Shaping an antibody Fv against a Rho termination factor-like domain

The site on this target, a Rho termination factor-like N-terminal domain-containing protein, poses a mixed chemical problem. Its strands and loops set aromatic rings among amides and charges of both signs, so a binder must cover the rings without stranding polar groups. Structures and outcomes alike come from computation, with nothing measured.

Target: MTYKVIKYFTDLQDNEYAYNVGDPFPREGLTVSKERLTELSTDNNRQNKPLIERVEEQTNYSDMKASELKELAKERDIEGFSHMKKSELIDALEGAE

Starting Fv: VH: EVQLQESGPSLVKPSQTLSLTCSVTGDSITRGIWNWIRKFPGNKLEYMGYIDHDGYTLYNPSLESRISITRDTSKNQYYLQLNSVTTEDTATYFCARNDRVVPMAYWGQGTTLTVSS VL: QAVVTQESALTTSPGETVTLTCRSSTGAVTTSNYANWVQEKPDHLFTGLIGGTTSRAPGVPARFSGSLIGDKAALTITGAQTEDEAIYFCALLYDGVRVFGGGTKLTVL

Here is the predicted structure of the unmutated complex.
């Protein structure tokens, strides 16, 4: 998952690191919890406003090899992936998004 | 380039309130973290606290009962107030701004304040 | 309360590598202490050098590097120059509170 900053803020949990609008969140080298991502992407935080938003990447699965699609399906726990054709893998991955 | 300059009285009597101003140019105080630090005689530094881009403050617990940091965004200034001073509050006072991951990257020149009868 | 300890003085020569250390009374320094290094030159000229243990502020020469060495934070100057003669303070973060060390006077002869 990738997020980008939509309002300027400083990250109290990262020694007040400053994020500008458009920056990726988290910054390179930082690991954050899913709970922190929810806190910053909703109004349920110290600043009472969403500060980041999820970036929906447009994935072109048709450009990937069937072996690459199977590895991705395995990582996403898609049931029965090992017996799927490329087109079936693409449909399953698009549906799981 | 951000620049910070401290100003205020050089002498305050015991039990009074110390009040200092940090004037900022080259950047808006509505962005970043804006600190106060003091340096005692004998070269000991003490971190006092900050005001952030939204006006929230964090204070050193040792000072929390006496300190107040405020700002005026229209003047691009932030302020230090320290109540009930004693001679132990004699120090050079600095304002400073963070740079991204580097706290206190940019400092003012400092202003020396003496607490004396 | 935590005490941060630095060498009181170090002497080096131009071109030499010198390492200043920053020790915590509470145990090993980790990245969660966000070690921060500031430089003071004469007439109260302070500049922040390093934050987050390793990150240089803009404009800080590459000869300055921050690290963890053993249980301590460290500031290494690789190829010291005469203008590096200064007092260097470290600060460590403990539960949102920054605590400064006593400073290291670096002499470059």
């Amino acid at each position: 998952m990738t997020y980008k900053v939509i309002k300027y803020f400083t990250d109290l949990q990262d020694n007040e690191y400053a994020y500008n609008v458009g920056d990726p969140f988290p910054r390179e080298g930082l690991t954050v919890s899913k709970e922190r991502l929810t806190e910053l992407s909703t109004d349920n935080n110290r600043q009472n406003k969403p500060l980041i938003e999820r970036v929906e990447e447009q994935t072109n699965y048709s450009d990937m090899k069937a072996s690459e699609l199977k590895e991705l399906a395995k990582e996403r726990d898609i049931e029965g992936f090992s017996h799927m054709k490329k087109s079936e893998l693409i449909d399953a991955l698009e549906g799981a998004e | 380039e951000v620049q910070l300059q401290e100003s205020g009285p050089s002498l305050v009597k015991p039990s009074q309130t110390l009040s200092l101003t940090c004037s900022v140019t080259g950047d808006s105080i509505t962005r970043g973290i804006w600190n106060w630090i003091r340096k005692f005689p004998g070269n000991k530094l003490e971190y006092m606290g900050y005001i952030d881009h939204d006006g929230y403050t964090l204070y050193n617990p040792s000072l929390e009962s006496r300190i107040s940091i405020t700002r005026d965004t229209s003047k691009n200034q932030y302020y230090l107030q320290l109540n009930s001073v004693t001679t132990e509050d004699t120090a050079t006072y600095f304002c400073a701004r963070n740079d991204r991951v580097v706290p206190m990257a940019y400092w003012g020149q400092g202003t020396t304040l003496t607490v004396s009868s | 309360q935590a005490v941060v300890t630095q060498e009181s003085a170090l002497t080096t020569s131009p071109g030499e590598t010198v390492t200043l250390t920053c020790r915590s009374s509470t145990g090993a320094v980790t990245t969660s202490n966000y070690a921060n290094w500031v430089q003071e030159k004469p007439d109260h000229l302070f500049t922040g050098l390093i934050g987050g243990t390793t990150s240089r502020a803009p404009g800080v020469p590459a000869r300055f590097s921050g690290s963890l060495i053993g249980d301590k934070a460290a500031l290494t100057i690789t190829g010291a120059q005469t203008e590096d003669e200064a007092i260097y303070f470290c600060a460590l973060l403990y539960d949102g509170v920054r605590v400064f060390g006593g400073g290291t006077k670096l002499t470059v002869l």

Numbering is sequential along each chain. Binder residues are marked VH or VL, and unmarked residues belong to the target. The starting Fv is the first running best.

1. The mutant under evaluation is VH I33R+H53V+Y56V+P103H, and it is predicted to bind more loosely than the running best. VH I33 in CDR-H1 lies against T10 and E16, while in CDR-H2, VH H53 covers Y8, F9 and T10 and VH Y56 leans on R46. VH P103 in CDR-H3 only grazes N15. The mutant has no reliable placement, so losing two rings is only a plausible cause.

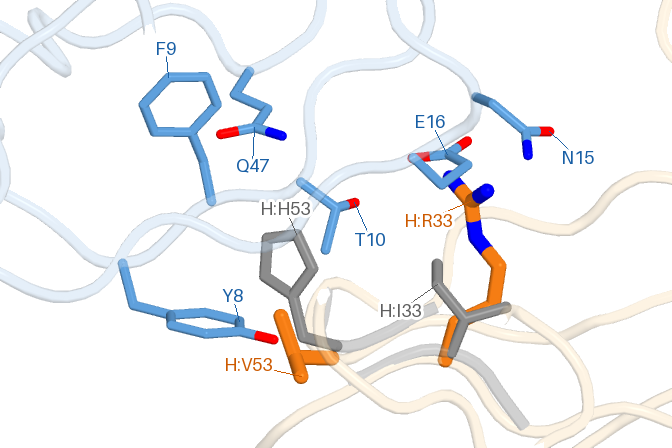
VH H53V and I33R overlaid on the earlier pose near Y8, F9, T10 and E16, with old side chains gray, new ones orange and target residues blue. Throughout, dashed lines are the polar contacts of just the one model drawn; only those that persist from model to model count as bonds in the text.

2. With VH G32D+I33L+Y50Q+R100I, predicted binding suffers. The backbone of VH G32 hydrogen-bonds to Y8, and VH Y50 in CDR-H2 bonds to E16. VH R100 in CDR-H3 lies on Y17, hydrogen-bonds to it and to the A18 backbone, and pairs with D23. Isoleucine cannot make those polar links, but with four mutations and no dependable model, blame is hard to assign.

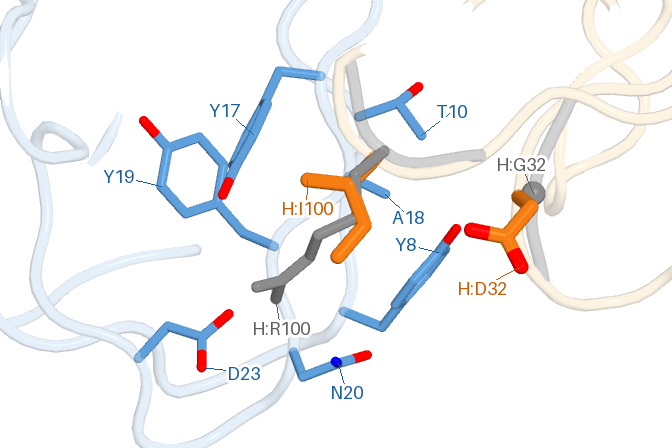
VH R100I and G32D overlaid on the earlier pose near Y8, Y17, A18 and D23.

3. Mutant VH D52Q+H53Y behaves in the model as an improved binder. VH Q52 exchanges the aspartate's salt bridge with R46 for hydrogen bonds to T10 and R46. VH Y53 still covers Y8, F9 and T10, and now reaches Q47 and bonds to both R46 and Q47. Nearby, VH D54 takes over the salt bridge and VH Y56 meets L12. This broader CDR-H2 network probably explains the gain, and both mutations are carried forward.

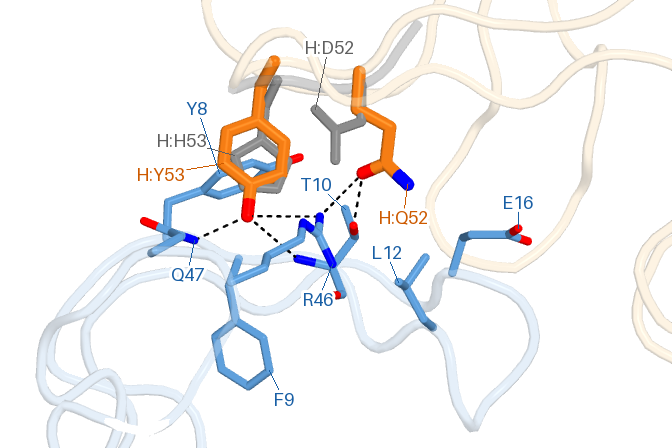
VH H53Y and D52Q beside Y8, F9, T10, R46 and Q47.

4. Carrying VH Y53F, the Fv is expected to bind like the running best. Phenylalanine keeps the packing on Y8, F9, T10 and Q47 but gives up both hydrogen bonds. The hydroxyl therefore seems dispensable, perhaps because water serves R46 and Q47 about as well. Tyrosine stays.

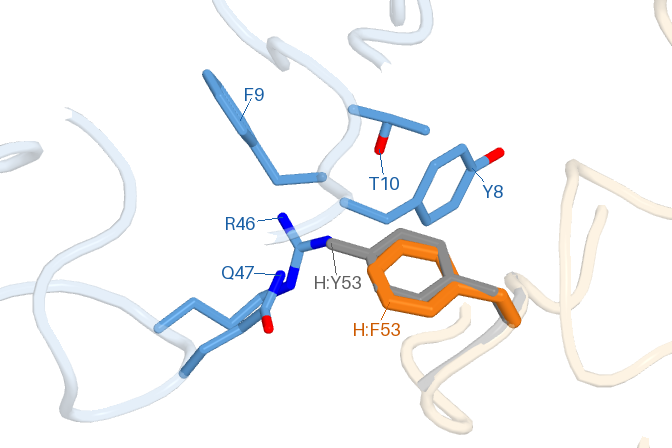
VH Y53F beside Y8, F9, T10, R46 and Q47.

5. Next is VH Y50F+Y53F+V101Y + VL R98L, modelled as a looser binder than the running best. No convincing complex emerges. VH Y53F is tolerated alone, which points to the other mutations. VH Y50F removes a hydrogen bond to E16, and VL R98L in CDR-L3 removes a salt bridge to that same carboxylate and a bond to N15. VH V101Y also adds bulk beside Y17.

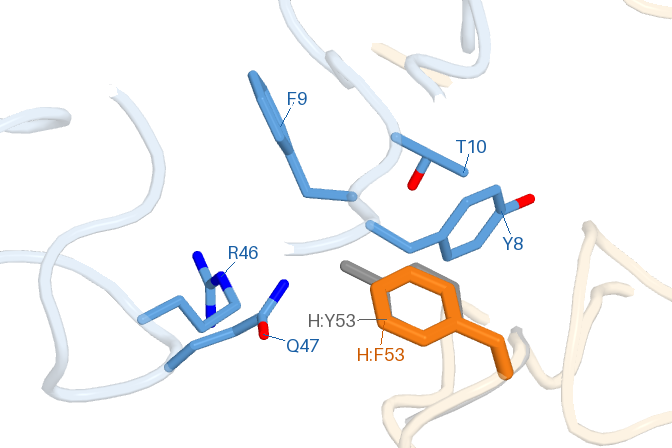
VH Y53F shown with Y8, F9, T10, R46 and Q47.

6. With VH Y53V alone, computed binding suffers. The model no longer docks the Fv with confidence. Short, branched valine presumably cannot span the surface from Y8 to Q47 as tyrosine and phenylalanine do, which suggests that the ring is what counts.

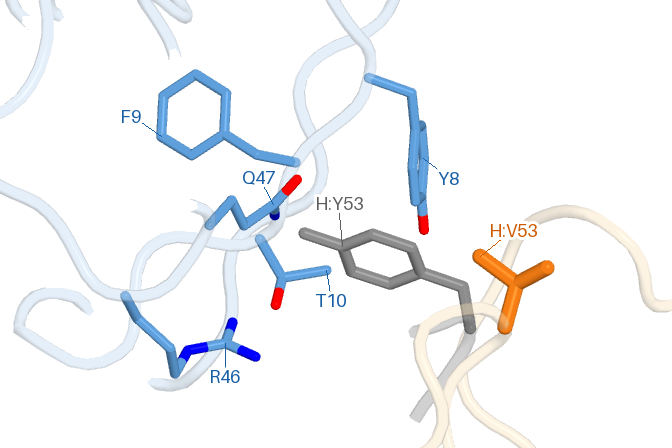
VH Y53V beside Y8, F9, T10, R46 and Q47.

7. Mutant VH Q52D+Y53H+V101D + VL L93Q is predicted to be about equivalent to the running best. The original CDR-H2 pair returns with its old contacts, VH D54 loses its salt bridge, and VH R100 lets go of the A18 backbone. VH D101 packs against Y17 as valine does, while VL Q93 in CDR-L3 turns a glancing contact with N15 into a hydrogen bond. Gains may offset losses, and nothing is kept.

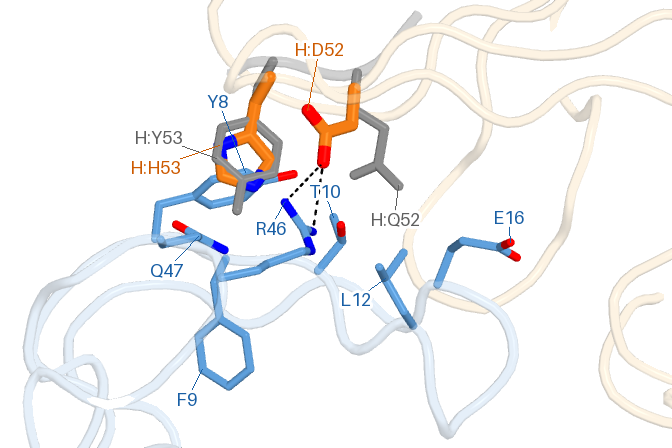
VH Y53H and Q52D beside Y8, F9, T10, R46 and Q47.

8. Carrying VH I33V, the Fv is predicted to bind far better than the running best. Isoleucine presses on T10 and E16, whereas valine, one carbon smaller, hardly reaches them. Elsewhere, VL L93 settles against N15. The contacts do not explain so large a gain, though relief of crowding beside two polar residues is a reasonable guess. Valine is carried forward.

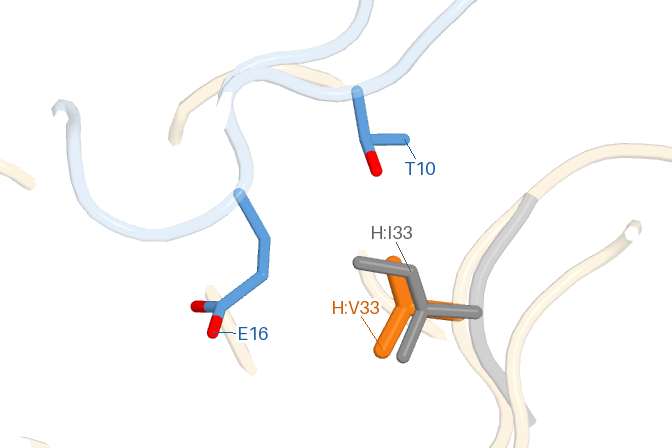
VH I33V beside T10 and E16.

9. The mutant is now VH V33I+Q52D+Y53D + VL L93R, and it is a far looser binder than the running best in the prediction. VL R93 bonds to N15 and the L12 backbone and pairs with E16, while VH D52 takes R46 from VH D54. However, VH D53 keeps only Y8 packing and adds a bond to T10, abandoning F9 and Q47. The restored isoleucine and the missing ring probably outweigh the new polar links.

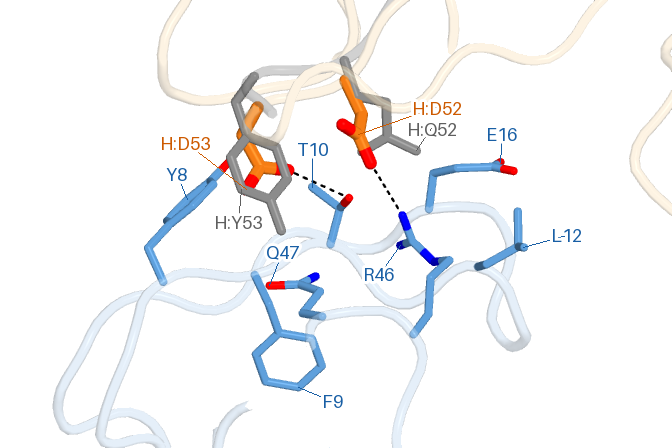
VH Y53D and Q52D beside Y8, F9, T10, R46 and Q47.

10. With VH V33I+R100M, predicted binding suffers badly, and the placement becomes uncertain. Methionine could lie along Y17, but it lacks the guanidinium group that engages D23 and the A18 backbone. Since the isoleucine alone undoes a large gain, the arginine's share cannot be separated.

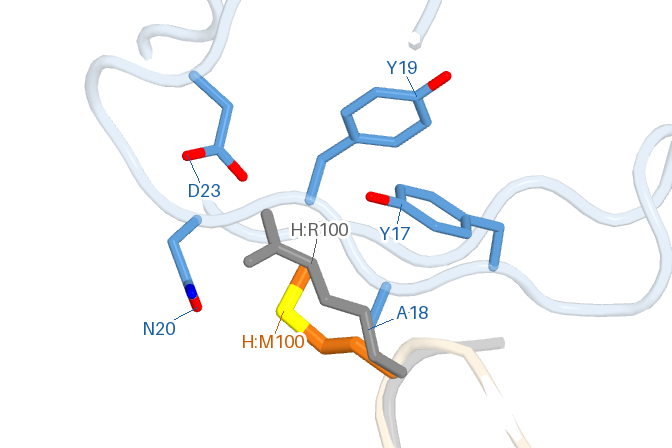
VH R100M overlaid on the earlier pose near Y17, A18 and D23.

11. Mutant VH R31M+Y53H + VL Y34M+L93P behaves computationally as a severely compromised binder. VH M31 in CDR-H1 retains Y8 but loses the arginine's bond to N20, and VH H53 touches only Y8. In CDR-L1, VL M34 keeps N15 but gives up the tyrosine's packing and hydrogen bond with D14. VL P93 largely withdraws from N15. Although VH Q52 gains packing on T10, the interface thins on both chains, the likely cause.

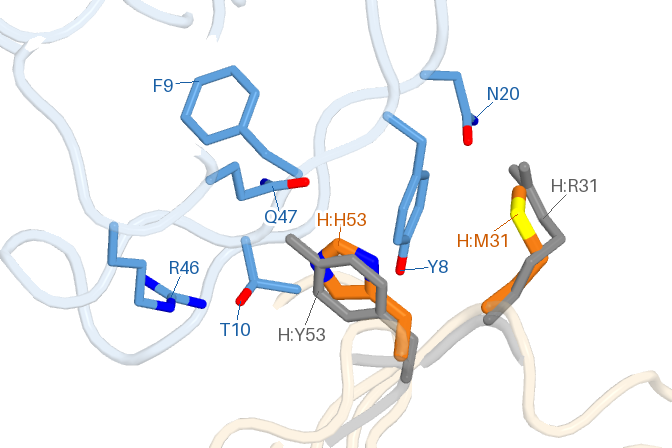
VH Y53H and R31M beside Y8, F9, T10, N20 and Q47.

12. Carrying VH Y50I+Q52L+D54E+R100L, the Fv is expected to bind far worse than the running best. Hydrocarbon replaces the polar partners of E16, T10 and D23, and the acid facing R46 grows longer. Unpaired polar groups would be costly to bury, but there is no trustworthy structure to confirm this explanation.

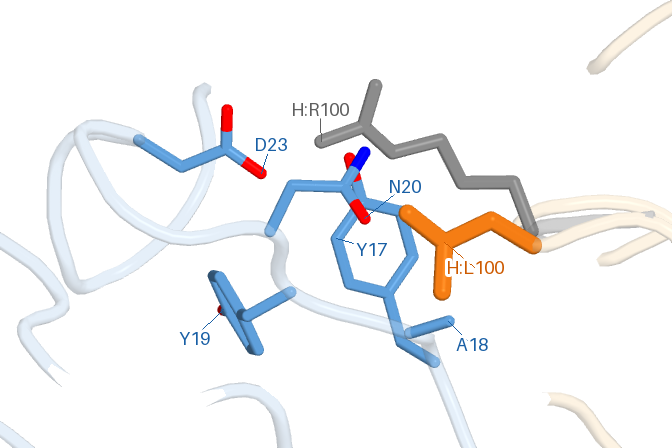
VH R100L overlaid on the earlier pose near Y17, A18 and D23.

13. Here we evaluate VH Y53S + VL Y34H, predicted to be a far looser binder than the running best. Again the docking is unresolved. Serine keeps a hydroxyl but no ring to cover Y8, F9 and T10, and the shorter histidine may miss D14. Either could be responsible.

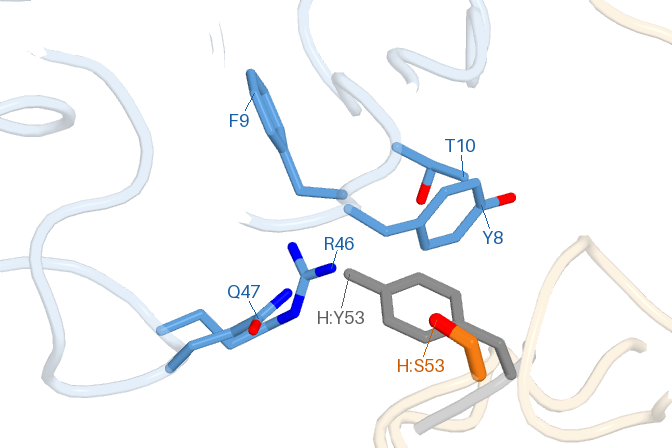
VH Y53S beside Y8, F9, T10, R46 and Q47.

14. With VL G96R, modelled binding is essentially unaffected. This CDR-L3 glycine has no lasting contact, and arginine adds a salt bridge to E16. That carboxylate already has VH Y50 and VL R98 as partners, so another may barely repay the cost of ordering a flexible side chain. The mutation is not adopted on its own.

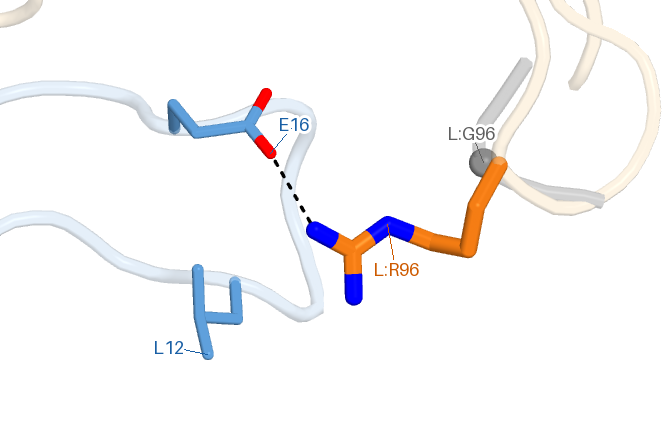
VL G96R beside L12 and E16.

15. Mutant VH R31W+V101N + VL L93T+G96R behaves as an improved binder in the prediction. VH W31 lies on Y8 without the bond to N20, and VH N101 keeps the contact with Y17. VL T93 only brushes N15, as VL R96 does L12 and E16. VH Q52 gains packing on T10 and VH D54 bonds to Q47, while VH Y53 loses its packing there. A broad indole against Y8 is an attractive explanation, but no mutant isolates it. All four mutations are kept.

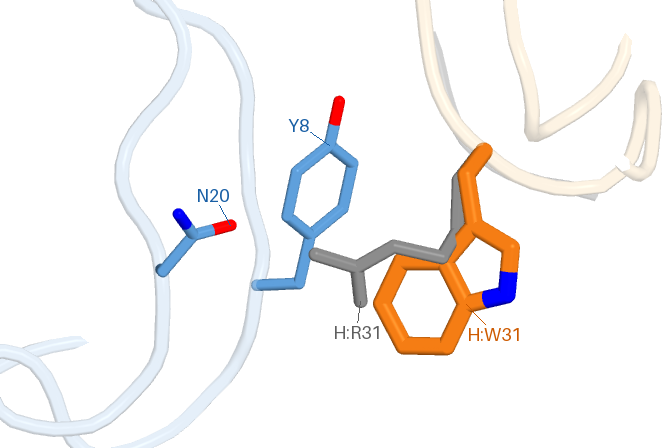
VH R31W beside Y8 and N20.

The best design overall is mutant 15, which differs from the start by VH R31W+I33V+D52Q+H53Y+V101N + VL L93T+G96R. It is predicted to bind far better than the starting Fv, with moderate confidence in the modelled interface.

Final Fv: VH: EVQLQESGPSLVKPSQTLSLTCSVTGDSITWGVWNWIRKFPGNKLEYMGYIQYDGYTLYNPSLESRISITRDTSKNQYYLQLNSVTTEDTATYFCARNDRNVPMAYWGQGTTLTVSS VL: QAVVTQESALTTSPGETVTLTCRSSTGAVTTSNYANWVQEKPDHLFTGLIGGTTSRAPGVPARFSGSLIGDKAALTITGAQTEDEAIYFCALTYDRVRVFGGGTKLTVL

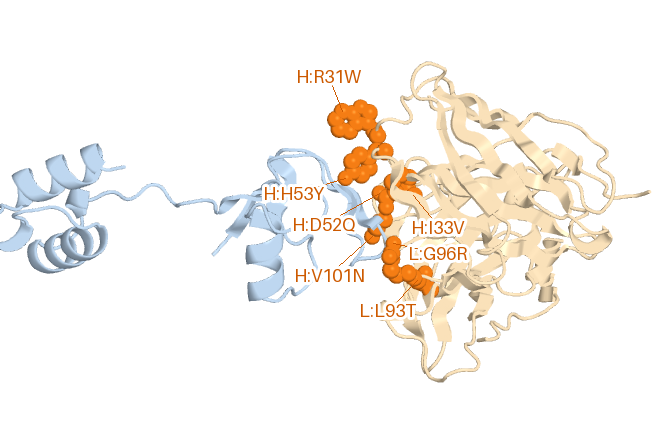
The final complex, with the target pale blue, the binder pale orange and side chains that differ from the start as orange spheres.

The predictions favor tyrosine or phenylalanine at VH 53 to cover Y8, F9 and T10, and valine over isoleucine at VH 33, beside T10 and E16. These two preferences rest on single mutations. Tryptophan at VH 31 also suits Y8, at least in combination.

Around these positions, the favored designs give the target's polar groups partners: VH Q52 for T10, VH D54 for R46, VH R100 for Y17, A18 and D23, VH Y50 and VL R98 for E16, and VL Y34 for D14. Their individual worth is less certain because none is changed alone. The models argue against small side chains at VH 53, extra bulk at VH 33 and hydrocarbon in place of this polar network, and a further salt bridge to E16 brings no predicted benefit by itself.